# Minibinder variants against a DUF1841 domain-containing protein

Target, a bacterial DUF1841 domain-containing protein: MEYDPLKAPDPQVWIEFGEADRIGAVLEYHKDAGFEAPNERLHAVLHVVVENQLAMGEAPVLKTLGRLLADGLDRHDAVHAIGSVLARHMYKLLQSESPSKNLPDSYYQDLACLTADSWRESG

Starting minibinder: NSKNLSPSEYLSTLDQLFDAAIDRDYDRAEELVEILKDYGTADMLRRNVRAAKEHQKSGKPAKDFPPDYLLFAILVAEREFERENSQ

Here is the predicted structure of the unmutated complex.
Amino acid sequence: MEYDPLKAPDPQVWIEFGEADRIGAVLEYHKDAGFEAPNERLHAVLHVVVENQLAMGEAPVLKTLGRLLADGLDRHDAVHAIGSVLARHMYKLLQSESPSKNLPDSYYQDLACLTADSWRESG
Amino acid sequence: NSKNLSPSEYLSTLDQLFDAAIDRDYDRAEELVEILKDYGTADMLRRNVRAAKEHQKSGKPAKDFPPDYLLFAILVAEREFERENSQ
Repeated sequence: MEYDPLKAPDPQVWIEFGEADRIGAVLEYHKDAGFEAPNERLHAVLHVVVENQLAMGEAPVLKTLGRLLADGLDRHDAVHAIGSVLARHMYKLLQSESPSKNLPDSYYQDLACLTADSWRESG
Repeated sequence: NSKNLSPSEYLSTLDQLFDAAIDRDYDRAEELVEILKDYGTADMLRRNVRAAKEHQKSGKPAKDFPPDYLLFAILVAEREFERENSQ
């Protein structure tokens, strides 16, 4: 599969791929773009979760993406910005004795507060 | 409880667990977590495998429990082990 995060994938095509194929596509894109960081698979899984949320039409995630694009982020940076919020909530859930099956409302509330400036300043 | 795995054996077991999770083979995933029983991440991994297995048995749509949640847990365990054993 060819994946370009600067363009929204077709939701039906994205959903039809297997989970391994989606992770592999993100890993291949990051490798080809010269992006190398520790924990590449972890970054790829977070990236895929955000793309899945977008493809499924989750309204708060779509709204946040649109706002970040309007604020001047390219789509790849916007997905990573959303992914940084997602990561904080997923780490917190891993520490819970009774992990939730769904992301908490606080994740979606934090997305509503995410801006291009807050992303750029947090690094 | 003493740890019985070499670092390479531990990491190989996590790779197998990741592959089992990708395949949604949660019976195999449970077996693999028990190999890790003496490690500090074992309880966290076991809880997440059980949650994924319960969701699969429920027949509910994957959107109600994104399959990537278990994959994230496994990769966090890998990262924490590598941090602890890095030079």

Nothing was measured in the lab; all structures and effects on binding are computed predictions.

1. M44->D vs. the starting design: predicted weaker. M44, on binder helix 3, had rested against target L94, whereas aspartate found no lasting partner, and binder R47 lost touch with target E97. A short, charged side chain was probably a poor match for the leucine. The starting sequence remained the working design.

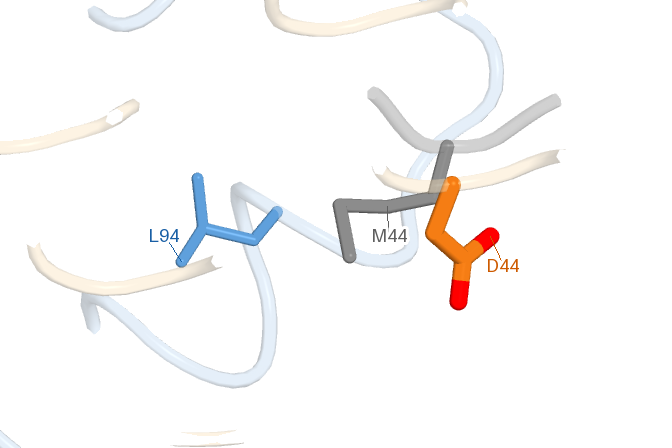
M44->D beside target L94, with the old side chain in gray, the new one in orange and the target in blue. The close-ups each come from a single predicted structure, whose polar contacts are dashed; the description keeps to bonds found in a majority of the models.

2. Where F72->Y was made, predicted affinity was preserved. F72, on binder helix 4, sat among target L42, L46, M90, Y91 and L94. Tyrosine kept most of this hydrophobic packing and hydrogen-bonded to the backbone of target A87, while binder R79 lost its hydrogen bond to target Y91. The changes may have cancelled, and F72 stayed.

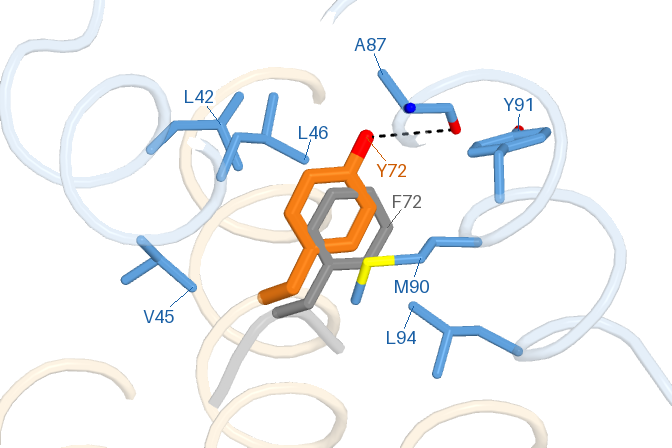
F72->Y among target L42, L46, A87, M90, Y91 and L94.

3. I22->G seemed to hurt predicted binding. I22, on binder helix 1, had covered target A20, which glycine hardly reached, and binder K63 came away from target M56. Lost packing and glycine's tendency to loosen helices were both plausible causes.

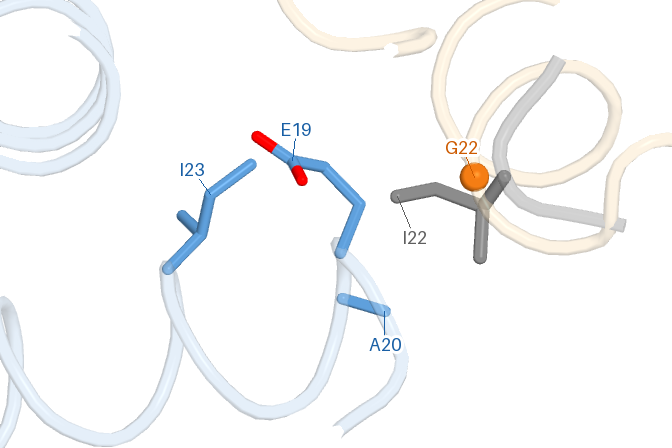
I22->G near target E19, A20 and I23.

4. R47->Y/E54->Q vs. the working design: predicted far weaker. R47, on binder helix 3, had hydrogen-bonded to the backbone of target S96 and leaned on E97 in the same loop. Tyrosine instead met target P99 and bonded to its backbone, while binder R79 left target N39. Binder position 54 had no stable contact before or after, and the contacts did not explain so large a drop.

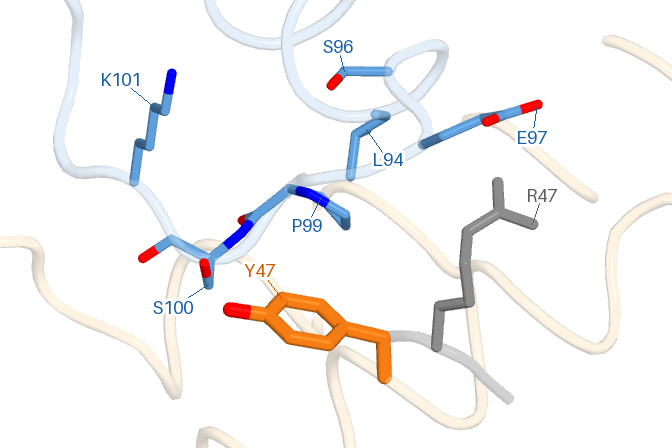
R47->Y beside target S96, E97, P99 and S100.

5. Where R47->Y was made alone, modelled affinity slipped. Tyrosine again exchanged target S96 and E97 for P99, this time without a hydrogen bond, and binder K63 lost target M56. Flexible, positive arginine appeared to suit this glutamate-bearing loop better. The milder loss suggested that E54->Q had added to the previous one.

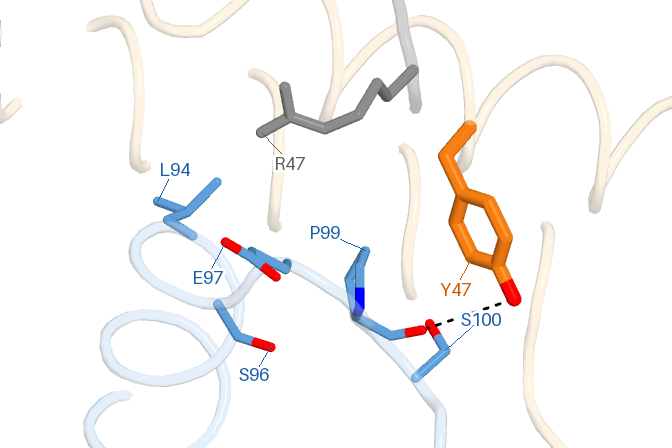
R47->Y near target L94, S96, E97 and P99.

6. E78->Y seemed to hurt predicted binding severely. E78, on binder helix 4, had formed a salt bridge with target R41. The variant could not be placed reliably on the target, so its contacts were unknown. Lost charge, added bulk or both may have been responsible.

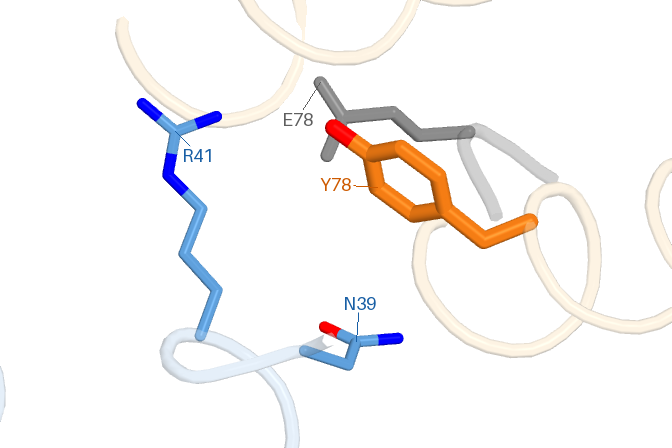
E78->Y with target N39 and R41.

7. E78->A vs. the working design: computed to be weaker. Alanine gave up the salt bridge to target R41 without replacing it, and binder K60 came near the like-charged target K101. Since even a small side chain did worse here, the negative charge itself probably mattered.

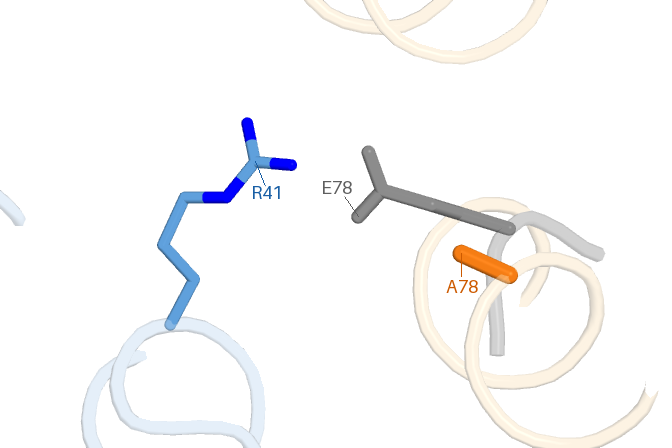
E78->A opposite target R41.

8. Where Y69->D/R79->Y was made, predicted affinity fell sharply. On binder helix 4, Y69 had lain against target M90 and L93, and R79 against target N39, L42 and Y91. No dependable binding arrangement emerged for the variant. Placing aspartate against hydrophobic residues was a plausible cost, though this variant did not separate the mutations.

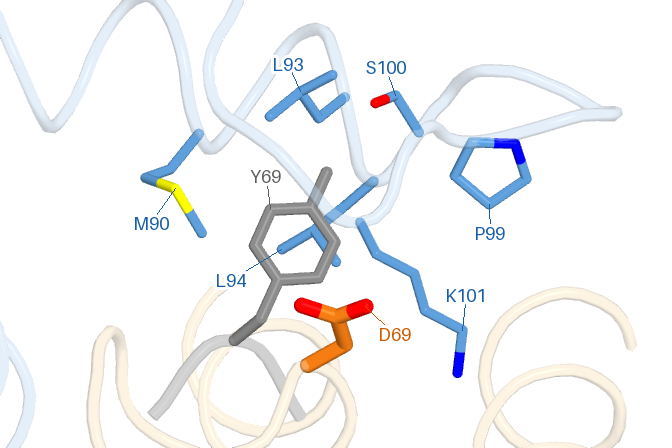
Y69->D near target M90, L93 and L94.

9. R47->H/D64->L seemed to hurt modelled binding. Histidine lost arginine's hold on target S96 and E97. In the binder loop, D64 had only grazed target N102, while leucine settled against target L103. The binder shifted, bringing its L71 onto target V45 and taking its K63 off target M56. The new hydrophobic contacts apparently did not cover the losses.

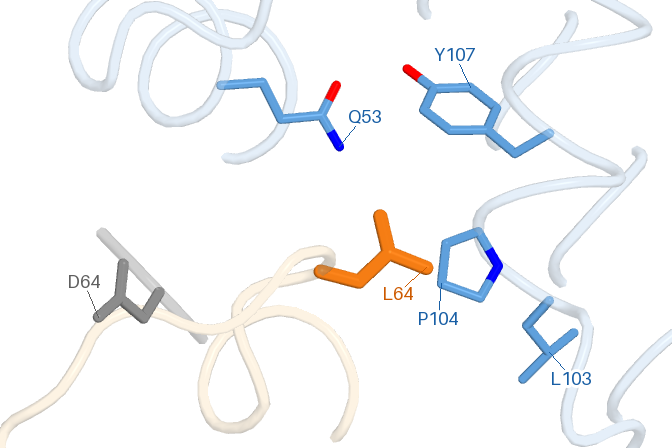
D64->L near target Q53, L103, P104 and Y107, with the old binder overlaid on the new pose.

10. K63->P vs. the working design: predicted stronger. Lysine in this binder loop had touched only target M56, whereas proline nestled among target I15, R22, N52 and M56. Binder F65 also gained target M90, L93 and S100, although binder R47 let go of target S96 and E97. Proline may have both filled the site and stiffened the loop. This variant became the working design.

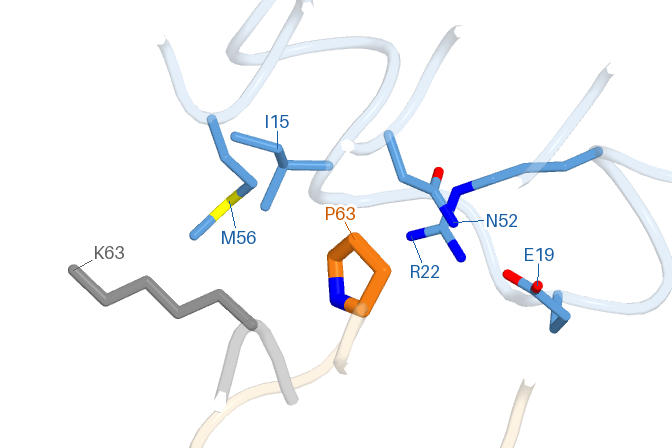
K63->P among target I15, R22, N52 and M56, with the old binder overlaid on the new pose.

11. Where M44->R/Y69->K was made, expected affinity held steady. Arginine kept methionine's contact with target L94. Lysine kept target L93 and L94 but lost tyrosine's backbone hydrogen bonds and its packing against target M90 and S100. Binder A73 gained target L94, and binder F65 lost target S100. The long carbon stems of the new residues probably supplied enough nonpolar surface. Neither mutation was kept.

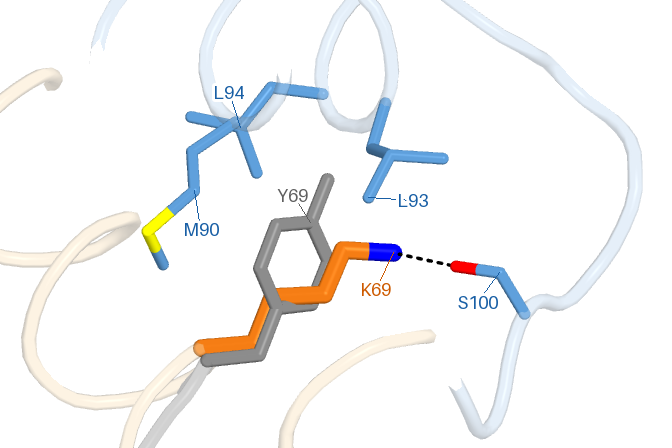
Y69->K beside target M90, L93, L94 and S100.

12. E80->M seemed neutral for predicted binding. E80, on binder helix 4, had hydrogen-bonded to target Y91, and methionine made no lasting contact. Binder R47 regained target S96 and E97, perhaps offsetting the loss. The working design was unchanged.

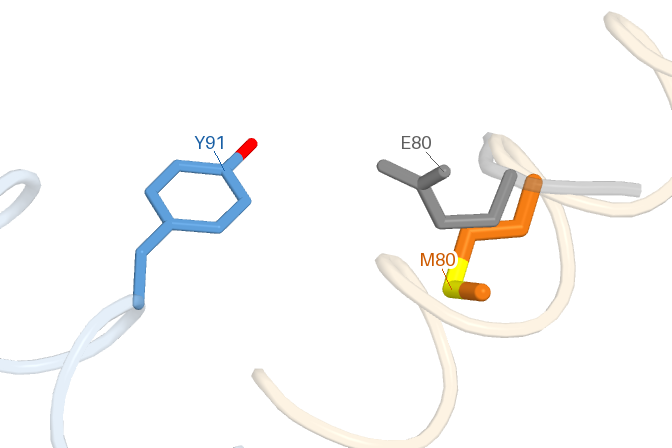
E80->M next to target Y91.

13. F18->Y vs. the working design: predicted equivalent. F18, on binder helix 1, had pressed against target V45, while tyrosine only brushed target I23, R41 and V45. Binder R47 again recovered target S96 and E97. The hydroxyl offered no evident benefit, and F18 stayed.

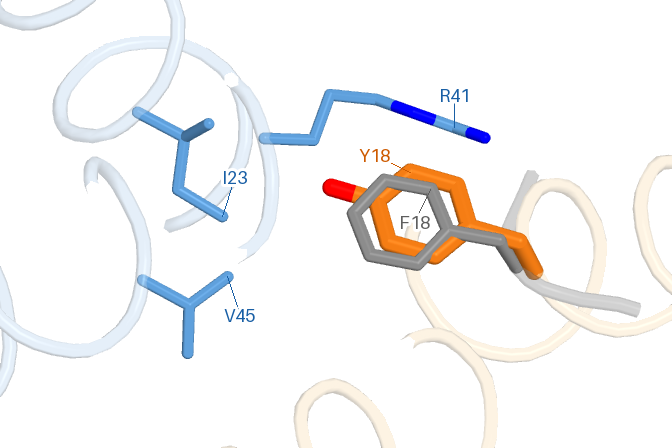
F18->Y near target I23, R41 and V45.

14. Where D15->Q/E78->Q was made, computed affinity dropped steeply. Binder D15 on helix 1 and E78 on helix 4 had both formed salt bridges with target R41, and the variant had no trustworthy placement. Glutamine can hydrogen-bond but is uncharged, so charge pairing with this arginine probably helped anchor the binder.

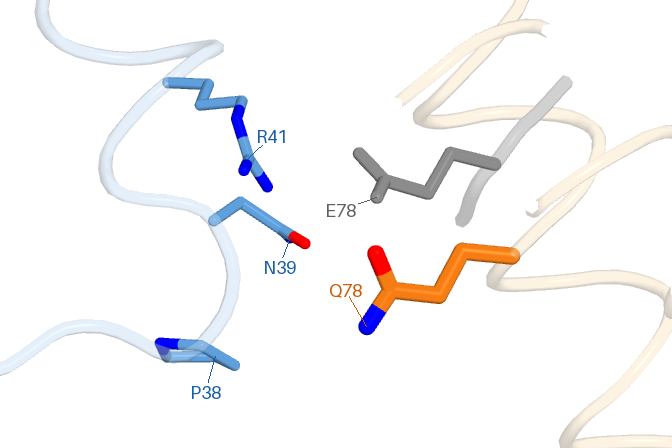
E78->Q with target P38, N39 and R41.

15. R79->Y seemed to leave modelled binding unchanged and was not kept. In the working design, arginine had contacted target N39 and L42, and tyrosine held only N39. This tolerance pointed toward Y69->D as the main problem in variant 8, although that variant lacked binder P63.

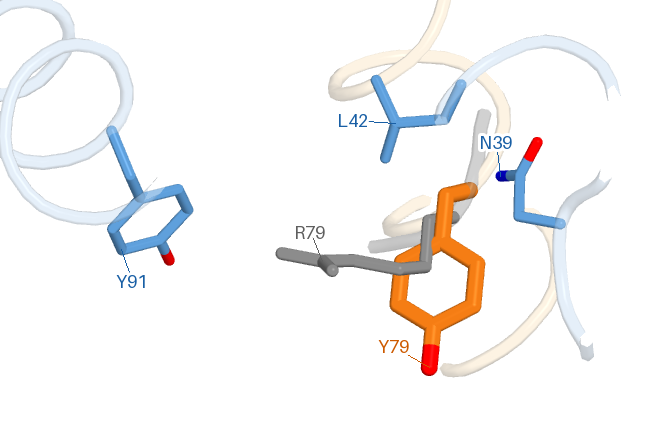
R79->Y beside target N39, L42 and Y91.

16. P63->D/E78->S vs. the working design: predicted weaker. Aspartate formed a salt bridge with target R22, but sat near the negative target E19 and gave up proline's packing against target I15, N52 and M56. Serine lost the salt bridge to target R41. Either mutation could have caused the decline.

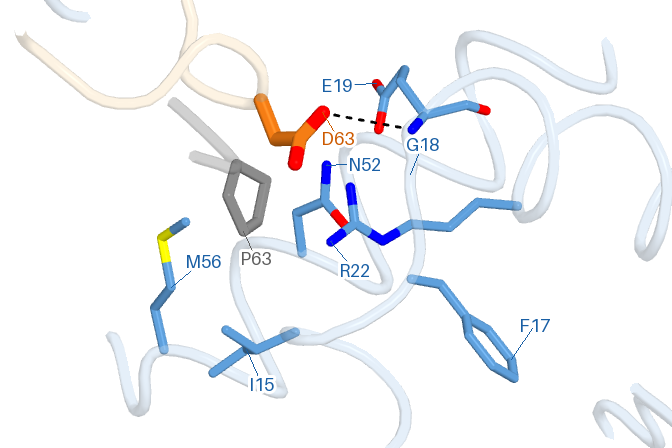
P63->D among target I15, E19, R22, N52 and M56.

17. Where I22->Y/F72->Y was made, predicted affinity fell a long way. Binder Y22 kept target A20, bonded to its backbone and reached target I23, while binder Y72 exchanged target Y91 for V45. Binder F65 moved from target M90, L93 and S100 to V49. F72->Y alone had been neutral in the starting design, so bulk at position 22, or the combination, may have disturbed the fit.

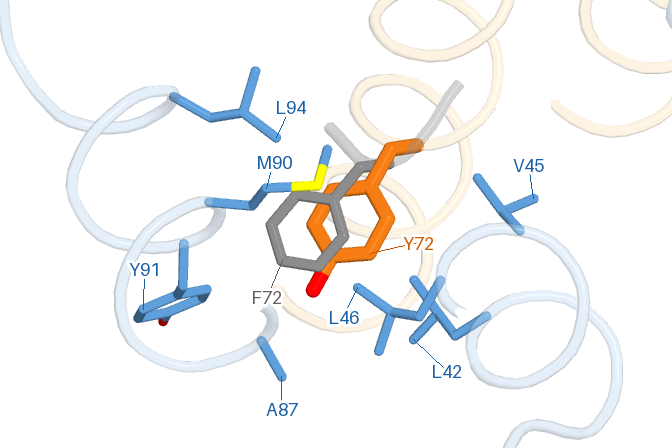
F72->Y among target L42, V45, L46, M90, Y91 and L94.

18. R79->E seemed binding-neutral in the prediction. Glutamate replaced arginine's packing against target N39 and L42 with a hydrogen bond to target Y91, and binder R47 regained target E97. Positive charge appeared dispensable at binder position 79, but the mutation was not carried forward.

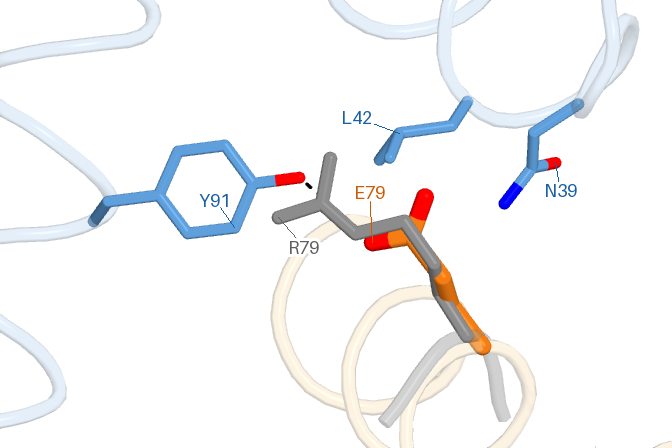
R79->E beside target N39, L42 and Y91.

19. I22->L/A62->E vs. the working design: predicted stronger. Leucine kept isoleucine's contact with target A20 and extended to target E19. Binder loop position 62 only skimmed target I15, as either alanine or glutamate. Leucine's shape and preference for helices may have helped, but neither mutation was tried alone. Both were carried forward.

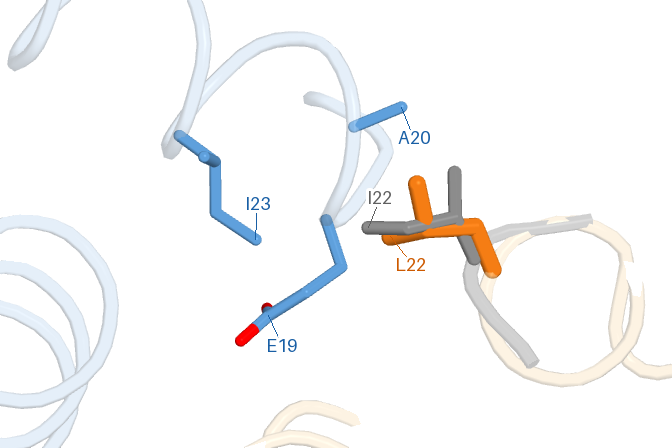
I22->L near target E19, A20 and I23.

The best design overall carried I22->L/A62->E/K63->P and was predicted to bind far better than the start, with a confidently modelled interface.

Final minibinder: NSKNLSPSEYLSTLDQLFDAALDRDYDRAEELVEILKDYGTADMLRRNVRAAKEHQKSGKPEPDFPPDYLLFAILVAEREFERENSQ

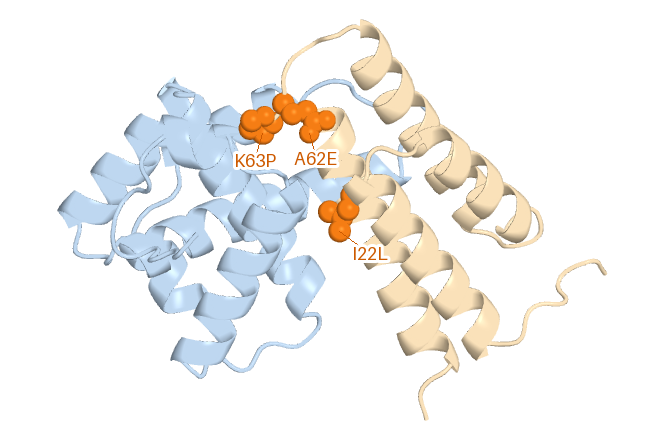
The final complex, with the target in pale blue, the binder in pale orange and the side chains that differ from the start as orange spheres.

The predictions favored a binder that laid helix 4 across the target's hydrophobic face. Binder F65, Y69, L71, F72, L75 and V76 together covered target L42, V45, L46, M90, Y91, L93 and L94, although only positions 69 and 72 of that set were varied. Acidic side chains were favored opposite target R41, at binder position 78 and probably 15. Proline was preferred at binder position 63, against target I15, R22, N52 and M56. Position 22 did best with a medium-sized aliphatic residue against target A20, with leucine favored in company with binder E62, and position 47 did best with arginine beside target S96 and E97.

Binder positions 44 and 69 appeared to need long side chains with nonpolar surface, even if charged at the tip. Positions 18, 72, 79 and 80 accepted the single mutations tried without predicted gain. The predictions disfavored removing the negative charges facing target R41, placing aspartate against the hydrophobic patch around target L93 and L94, and putting tyrosine at binder position 47, glycine at 22, or tyrosines at 22 and 72 together.